The target was precorrin-2 dehydrogenase, an enzyme of siroheme biosynthesis; the sequence used may cover only one domain. Its site was a largely polar surface of helices, loops and a short stretch of strand, rich in asparagine and basic residues. A 93-residue minibinder faced it mainly with three strands and their loops.

Target sequence: MYPIQLNLTHKTVTIVGGGNIAWRKFTKLKDEAGQIKIVSPTFNERFLNETRGTHIQLIQKCYERGDLDDADLIITATNDATVNQQVRDDAAPTQWVNHTGDRTQSDFYNSLDIEHQGMKISISSEGQSIQQTKVYAAKIKAFLATLEEDNDE

Starting binder sequence: GGGWMYNVQEQFQEAANKFAEEFAKKYPDVGYTLEVDLEPEEQLLDASMFLKKGDERFLKEIEFYFESESQIEEFKKEFLKQLNEFVKESLEN

Computed backbone of the complex, before any changes:
Amino acid sequence: MYPIQLNLTHKTVTIVGGGNIAWRKFTKLKDEAGQIKIVSPTFNERFLNETRGTHIQLIQKCYERGDLDDADLIITATNDATVNQQVRDDAAPTQWVNHTGDRTQSDFYNSLDIEHQGMKISISSEGQSIQQTKVYAAKIKAFLATLEEDNDE
Amino acid sequence: GGGWMYNVQEQFQEAANKFAEEFAKKYPDVGYTLEVDLEPEEQLLDASMFLKKGDERFLKEIEFYFESESQIEEFKKEFLKQLNEFVKESLEN
């Protein structure tokens, strides 16, 4: 995987799914992407209770190929492996896909991110060790806490 | 692989369905949803329960990050425990 930062201000992200996994992806993107379209036959209470900006569109329907039109990035996050695979297969070569059911079919996926005083630190094992990534994150957070000035309190 | 994560989802969905059946019998006047979601790429089982009693709304999210299939029984027990606690705290028997 190639570690980069993306400016999503002028990009459209389409999320297929309306459950908790789709919600987790949405919350990381809601203040980053220029437009967010979320397509699902049902939306859980988290989506329904969210106060949305005009750049966020909930589309209550079953997934269809045309729902990927104008997407720059696509996240497929349903409990239905067949739907997730159909989304991956329908994407154009120029559209980048996060397949949350199968990392090996993803063009991108999230790293573990730590933010401290305006600095971002990203940690990824590329799926080799989810637990080791969490251990590293905890140790790094503890170290960053020691960098607060006034350690001589 | 993430193949065993679908067995995790199946087992948790079965436990959730059984819990919901008993819940509906005990609290027939309370609206609810109980959702179980799988993210194999993160080895994550994510569950949430929503309760609606009149105008009152309650939500609980429960996350399990799996290291192996051997954790299913331990995490299922914790899952059901947290659901029971949430129902009691929200609805006050």
């Amino acid at each position: 995987m190639y570690p980069i930062q993306l400016n999503l201000t002028h990009k459209t992200v389409t999320i297929v799914g309306g459950g908790n996994i789709a919600w987790r992806k949405f919350t990381k993107l809601k203040d980053e992407a220029g437009q967010i379209k979320i397509v699902s036959p049902t939306f859980n209470e988290r989506f329904l209770n969210e106060t949305r900006g005009t750049h966020i569109q909930l589309i209550q329907k079953c997934y269809e190929r045309g729902d990927l039109d104008d997407a720059d990035l696509i996240i497929t996050a349903t409990n239905d492996a067949t739907v997730n695979q159909q989304v991956r297969d329908d994407a154009a070569p120029t559209q980048w896909v996060n397949h949350t059911g199968d990392r090996t079919q993803s063009d991108f996926y999230n790293s573990l991110d730590i933010e401290h005083q305006g600095m971002k630190i990203s940690i990824s094992s590329e799926g080799q060790s989810i637990q080791q990534t969490k251990v590293y994150a905890a140790k790094i957070k503890a170290f960053l806490a020691t960098l607060e000035e006034d350690n001589d309190e | 692989g993430g193949g065993w994560m679908y067995n995790v989802q199946e087992q948790f969905q079965e436990a959730a369905n059984k819990f919901a059946e008993e819940f509906a019998k005990k609290y027939p006047d309370v609206g609810y949803t109980l959702e179980v979601d799988l993210e194999p790429e993160e080895q994550l089982l994510d569950a949430s329960m929503f309760l609606k009693k009149g105008d009152e709304r309650f939500l609980k999210e429960i996350e399990f990050y799996f290291e192996s299939e051997s954790q299913i029984e331990e995490f299922k027990k914790e899952f059901l425990k947290q659901l029971n606690e949430f129902v009691k705290e929200s609805l006050e028997n």

All structures and outcomes described here were predicted by a model, and none was measured. Each variant was compared with the parent sequence, meaning the best binder up to that point, and every edit was made in the binder.

## Variant 1: position 50

The edit p.Phe50Val had a large negative predicted effect. In the parent sequence, Phe50 on the binder's second strand lay against target Glu45, whereas with valine the binder could not be placed reliably. A short, branched side chain probably could not cover the surface reached by the aromatic ring.

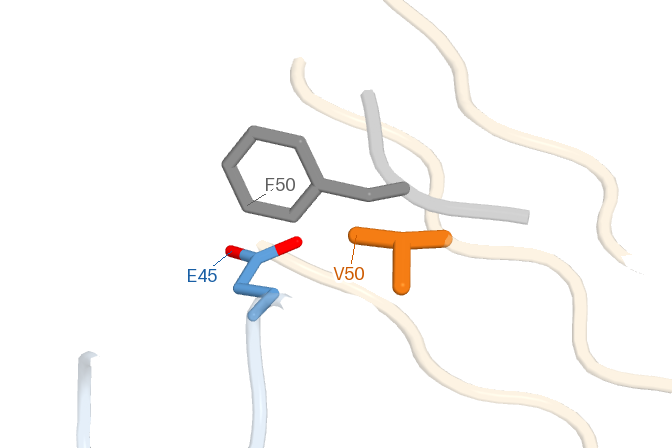
The p.Phe50Val edit beside target Glu45, with the old side chain in gray, the new one in orange and the target in blue. Here and below, any dashes link polar atoms that lie close in one sampled model; only those that persist from model to model count as bonds in the text.

## Variant 2: positions 41 and 50

The calculation strongly disfavored p.Glu41Asp + p.Phe50Glu and gave no dependable binding geometry. From a binder loop, Glu41 had formed a salt bridge with target Lys25, hydrogen-bonded to Asn98 and rested against Thr100 and Arg103. Aspartate shortened that reach, while glutamate at position 50 would put a like charge beside target Glu45. Either edit could have been responsible.

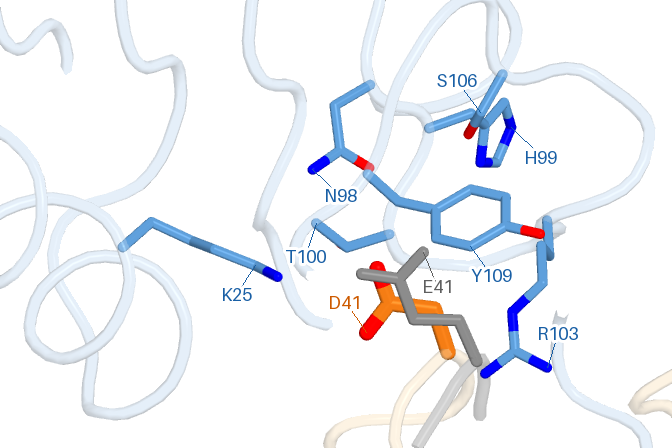
The p.Glu41Asp edit among target residues including Lys25, Asn98, Thr100 and Arg103.

## Variant 3: position 63

For p.Glu63Ala, the predicted effect was strongly negative. Glu63 on the binder's third strand had paired with target Arg24, and without its carboxylate no convincing complex emerged. This suggested that the arginine needed an acidic partner nearby.

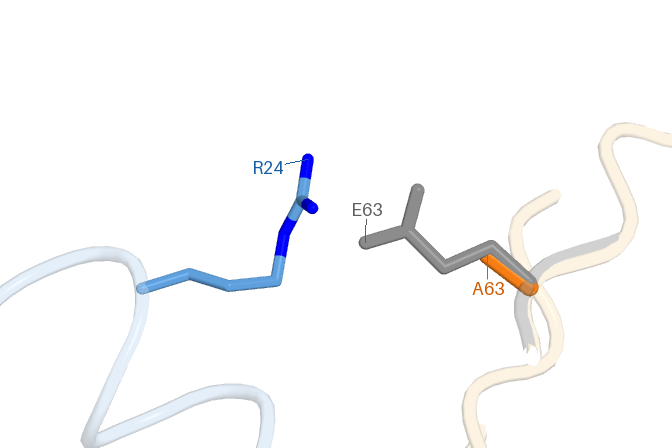
The p.Glu63Ala edit near target Arg24, with the variant superposed on the parent's pose.

## Variant 4: position 41

The edit p.Glu41Gln was strongly favored by the calculation and entered the parent sequence. The loop residue gave up its salt bridge to target Lys25 but kept its contacts with Asn98, Thr100 and Arg103. It added hydrogen bonds to target Ser106 and the His99 backbone, along with packing against Tyr109. An amide can donate as well as accept hydrogen bonds, which plausibly suited this pocket better than a carboxylate of the same length.

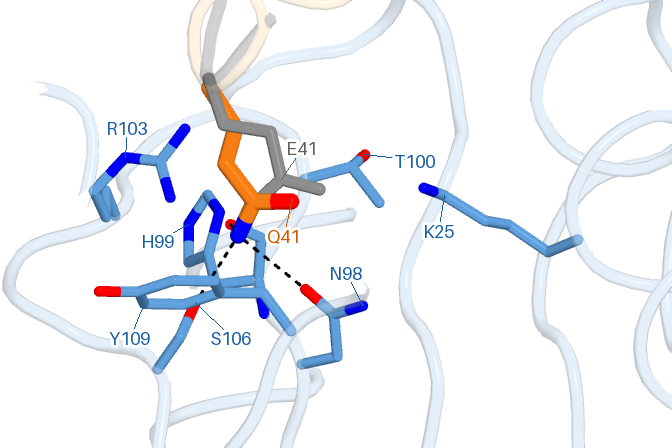
The p.Glu41Gln edit with target Lys25, Asn98, His99, Thr100, Arg103, Ser106 and Tyr109.

## Variant 5: positions 35 and 37

Combining p.Glu35Asn + p.Asp37Leu produced a large negative predicted effect, and the binder's placement became uncertain. On its first strand, Glu35 had hydrogen-bonded to target Asn44, and Asp37 to target Asn20 and Asn79. A leucine side chain cannot make such bonds, a likely cost, although the two edits were not separated.

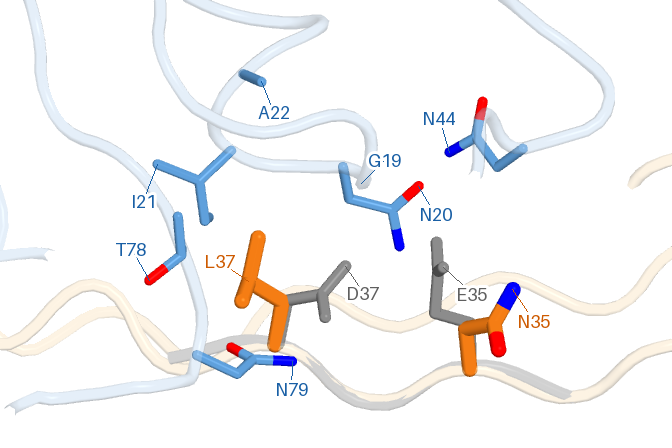
The p.Glu35Asn + p.Asp37Leu edits, superposed on the parent's pose, near target residues including Asn20, Ile21, Asn44 and Asn79.

## Variant 6: position 9

With p.Gln9Leu the predicted effect was large and positive, and the edit was carried forward. Gln9 on the binder's first helix had only grazed target Asn79, whereas leucine packed against it. Binder Asp37 also gained contact with target Gly19. The nonpolar side chain may have helped seat Asn79 against the binder's first strand, with which it formed hydrogen bonds.

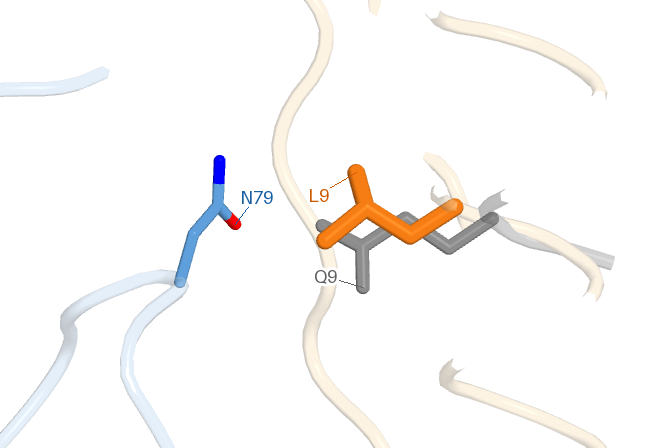
The p.Gln9Leu edit beside target Asn79.

## Variant 7: positions 35 and 38

The calculation favored p.Glu35Asp + p.Leu38Val, and both first-strand edits joined the parent sequence. Asp35 kept the hydrogen bond to target Asn44 and added one from its backbone to Asn20, while Val38 preserved the backbone bond to target Asn79. Elsewhere, binder Asp37, Asp46 and Ser48 gained contacts with target Asn79, Asn20 and Asn44, respectively. A shorter acid and a strand-favoring valine may have let the sheet settle closer, but neither could be credited alone.

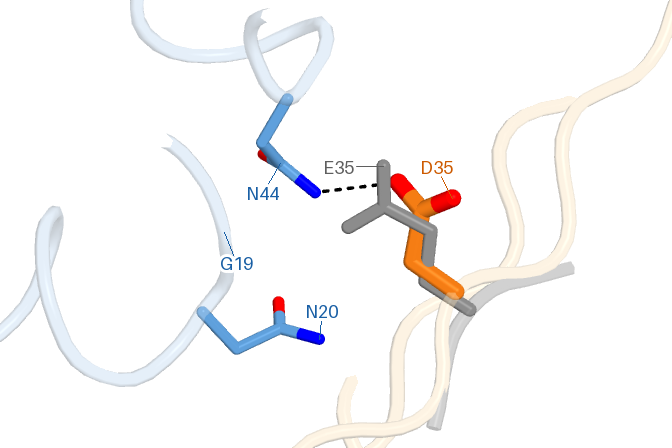
The p.Glu35Asp edit with target Gly19, Asn20 and Asn44.

## Variant 8: position 42

The predicted effect of p.Glu42Asp was neutral, so the parent sequence stood. Either acid at this binder loop position formed a salt bridge with target Arg103, suggesting that the pairing tolerated a change in length.

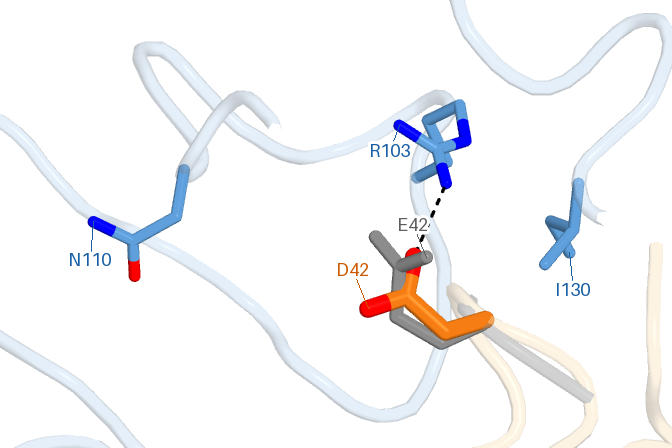
The p.Glu42Asp edit with target Arg103, Asn110 and Ile130.

## Variant 9: position 9

The edit p.Leu9Thr was disfavored by the calculation. Leucine's packing against target Asn79 shrank to a marginal contact, probably because threonine reached less far from the helix. A hydrogen bond gained between binder Gln41 and the target His99 backbone did not compensate.

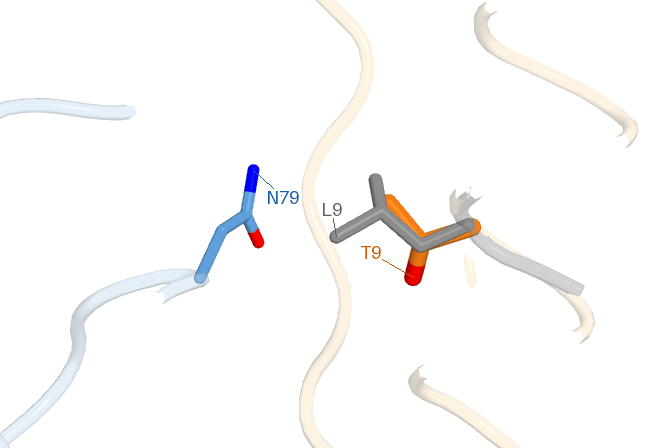
The p.Leu9Thr edit beside target Asn79.

## Variant 10: positions 40 and 67

A large negative predicted effect followed p.Pro40Ile + p.Glu67Asn. These binder loop residues had contacted target Gly101 and Gln131, respectively. In the variant the binder shifted: Ile40 made a backbone hydrogen bond to target Asn79, and Asn67 scarcely reached Gln131. Binder Glu39 gained contacts with target Gly19 and Asn20, but binder Asp35 and Val36 lost their hydrogen bonds to the target. Losing proline's rigidity may have displaced the first strand, though the edit at position 67 could also have contributed.

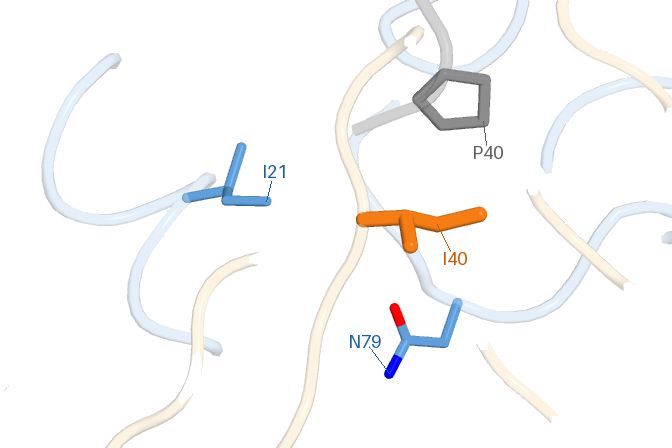
The p.Pro40Ile edit near target Ile21 and Asn79, with the parent binder superposed on the new pose.

## Variant 11: position 50

The calculation was indifferent to p.Phe50Tyr, which was not retained. Tyrosine preserved the ring's contact with target Glu45 and added a hydrogen bond to Asn49. The six-membered ring therefore appeared to matter more than the added hydroxyl.

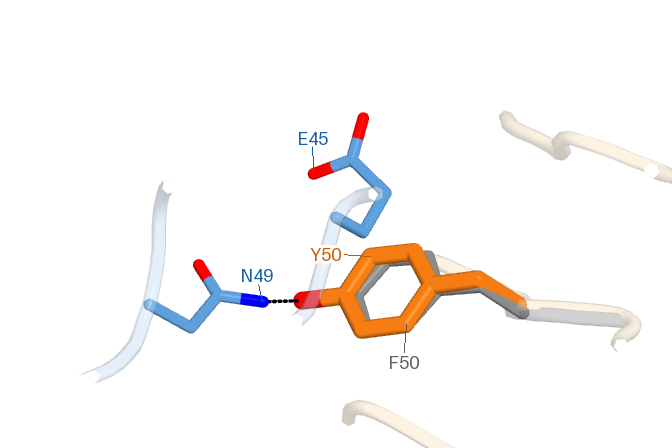
The p.Phe50Tyr edit with target Glu45 and Asn49.

## Variant 12: position 37

For p.Asp37Ser, the predicted effect was negative. Serine still bonded to the target Asn20 backbone but no longer to the side chains of Asn20 and Asn79, and binder Ser48 lost its bond to target Asn44. The branched carboxylate apparently bridged the target's asparagines in a way that a small hydroxyl could not.

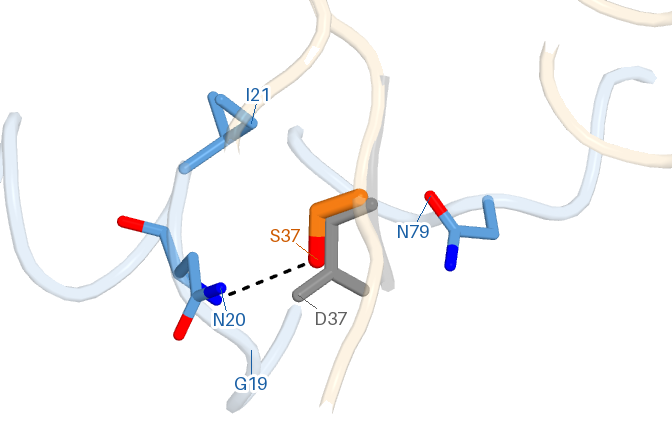
The p.Asp37Ser edit with target Gly19, Asn20, Ile21 and Asn79.

## Variant 13: position 44

The edit p.Leu44Ser left the prediction essentially unchanged and was not kept. Leucine on the binder's second strand had rested against target Ile21 and Arg24, and serine hydrogen-bonded to Arg24 instead. That arginine lost its bonds to binder Glu63 and Tyr65 but paired with binder Glu39, an exchange of partners that may have offset the losses.

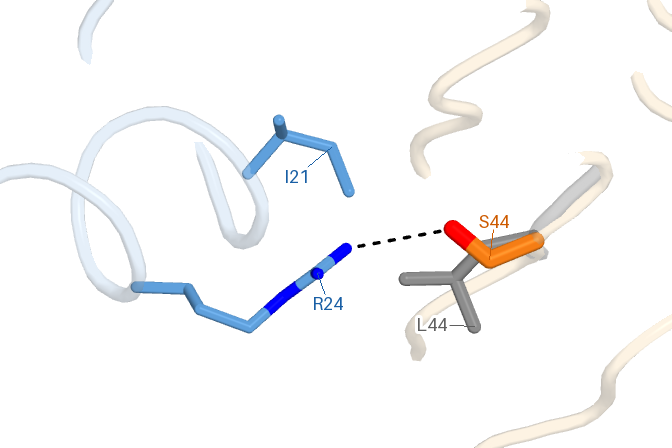
The p.Leu44Ser edit with target Ile21 and Arg24.

## Variant 14: position 9

The calculation disfavored p.Leu9Ser. Serine made no persistent contact with the target, so the packing against Asn79 was lost, although binder Gln41 gained contacts with target His99 and Tyr109. Together with glutamine and threonine, this pointed to a preference for nonpolar bulk at this helix position.

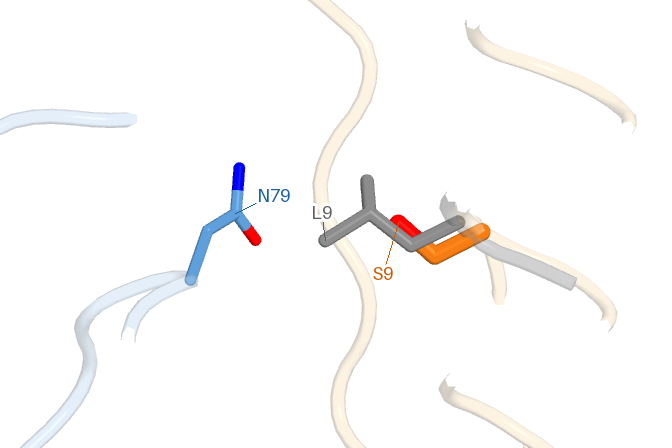
The p.Leu9Ser edit beside target Asn79.

## Variant 15: position 24

No appreciable effect was predicted for p.Ala24Gly, and the parent sequence stayed as it was. Neither residue at this position in the binder's first helix engaged the target. Glycine often destabilizes helices, but no such penalty was evident.

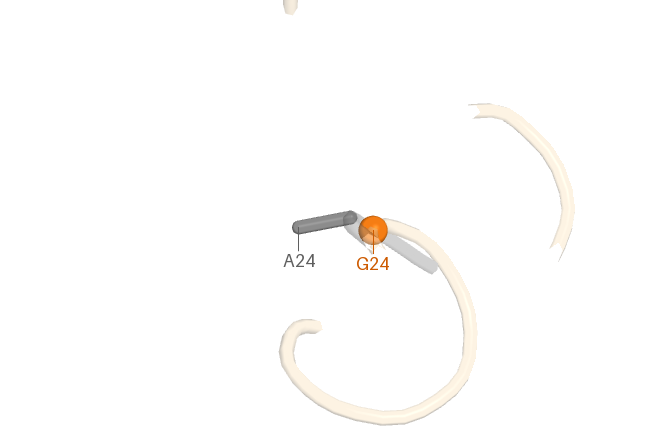
The p.Ala24Gly edit, with no target residue near enough to be drawn.

## Variant 16: positions 38 and 50

The pair p.Val38Lys + p.Phe50His was strongly disfavored by the calculation. Lys38 kept its backbone bond to target Asn79 and added a bond to that residue's backbone, while His50 still lay against target Glu45, so the local contacts did not explain the result. The losses lay elsewhere on the first strand: binder Asp35 released target Asn20 and Asn44, and binder Asp37 traded target Gly19 for Ile21. Either edit might have disturbed the strand's seating.

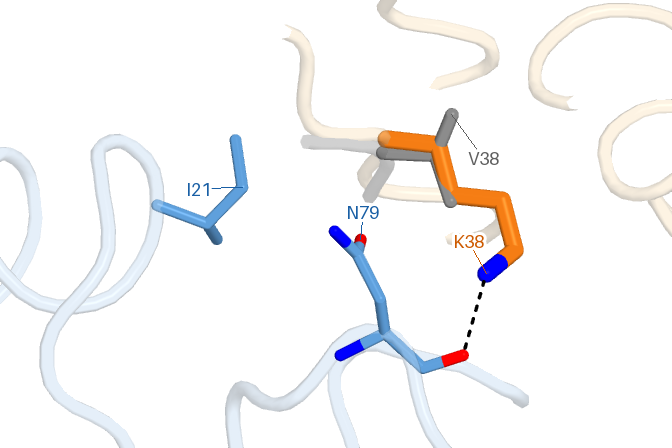
The p.Val38Lys edit with target Ile21 and Asn79.

## Variant 17: position 55

The edit p.Asp55Asn was neither favored nor disfavored and was not carried forward. This binder loop position had no lasting target contact before or after, consistent with its charge mattering little to the interface.

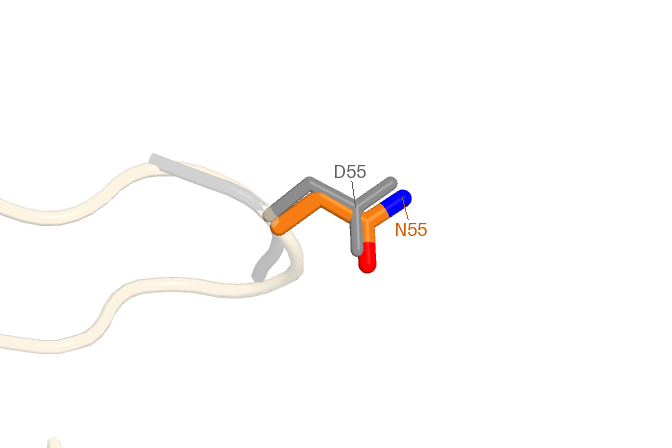
The p.Asp55Asn edit, with no target residue close enough to appear.

## Variant 18: position 39

With p.Glu39Ser the predicted effect was negligible, and the parent sequence was kept. Serine on the binder's first strand still touched target Ile21 but lost the Thr100 contact and the Lys25 salt bridge. Binder Glu42 switched from target Arg103 to Arg24, which lost its pairing with binder Asp46, and binder Gln41 gained contacts with target His99 and Tyr109. These charge pairs seemed able to rearrange at little cost.

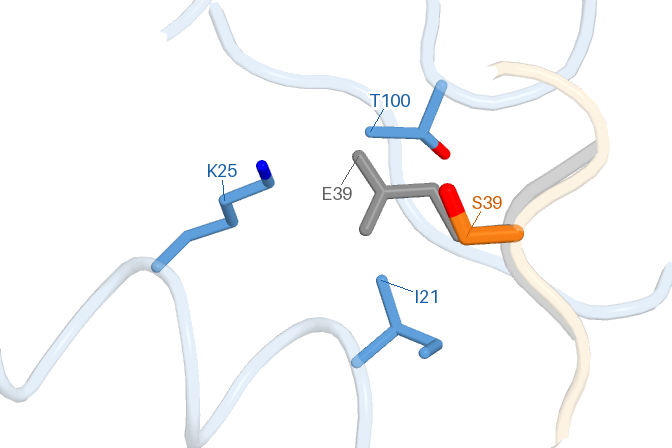
The p.Glu39Ser edit with target Ile21, Lys25 and Thr100.

## Final design

The best design overall was variant 7, which carried p.Gln9Leu + p.Glu35Asp + p.Leu38Val + p.Glu41Gln. The calculation strongly favored it over the starting binder and modelled its interface with confidence.

Final binder sequence: GGGWMYNVLEQFQEAANKFAEEFAKKYPDVGYTLDVDVEPQEQLLDASMFLKKGDERFLKEIEFYFESESQIEEFKKEFLKQLNEFVKESLEN

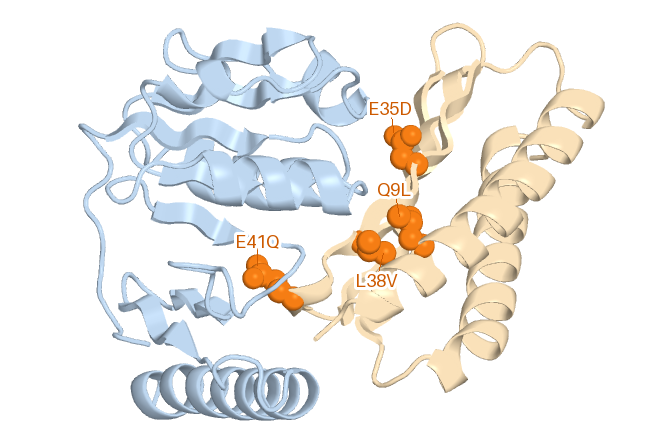
The final complex, with the target in pale blue, the binder in pale orange and side chains that differ from the start as orange spheres.

## What the predictions favored

The predictions favored a binder whose first strand was closely hydrogen-bonded to target Asn20, Asn44 and Asn79. Binder Asp37 was central to this network, and Asp35 with Val38 was favored as a pair. Around it, the preferred binder side chains were a nonpolar leucine at position 9 against target Asn79, a neutral glutamine at 41 beside target Asn98 and Ser106, phenylalanine or tyrosine at 50 against target Glu45, and an acid at 63 facing target Arg24. Binder positions 24, 39, 42, 44 and 55 tolerated the single edits tried.

The predictions argued against polar or small residues at binder position 9, serine at 37, valine at 50 and alanine at 63. Replacing Pro40 or Glu67, or introducing Asn35, Leu37, Lys38, Asp41, Glu50 or His50, was tested only in pairs, all strongly disfavored, so these binder edits were best avoided even though their individual costs remained unresolved.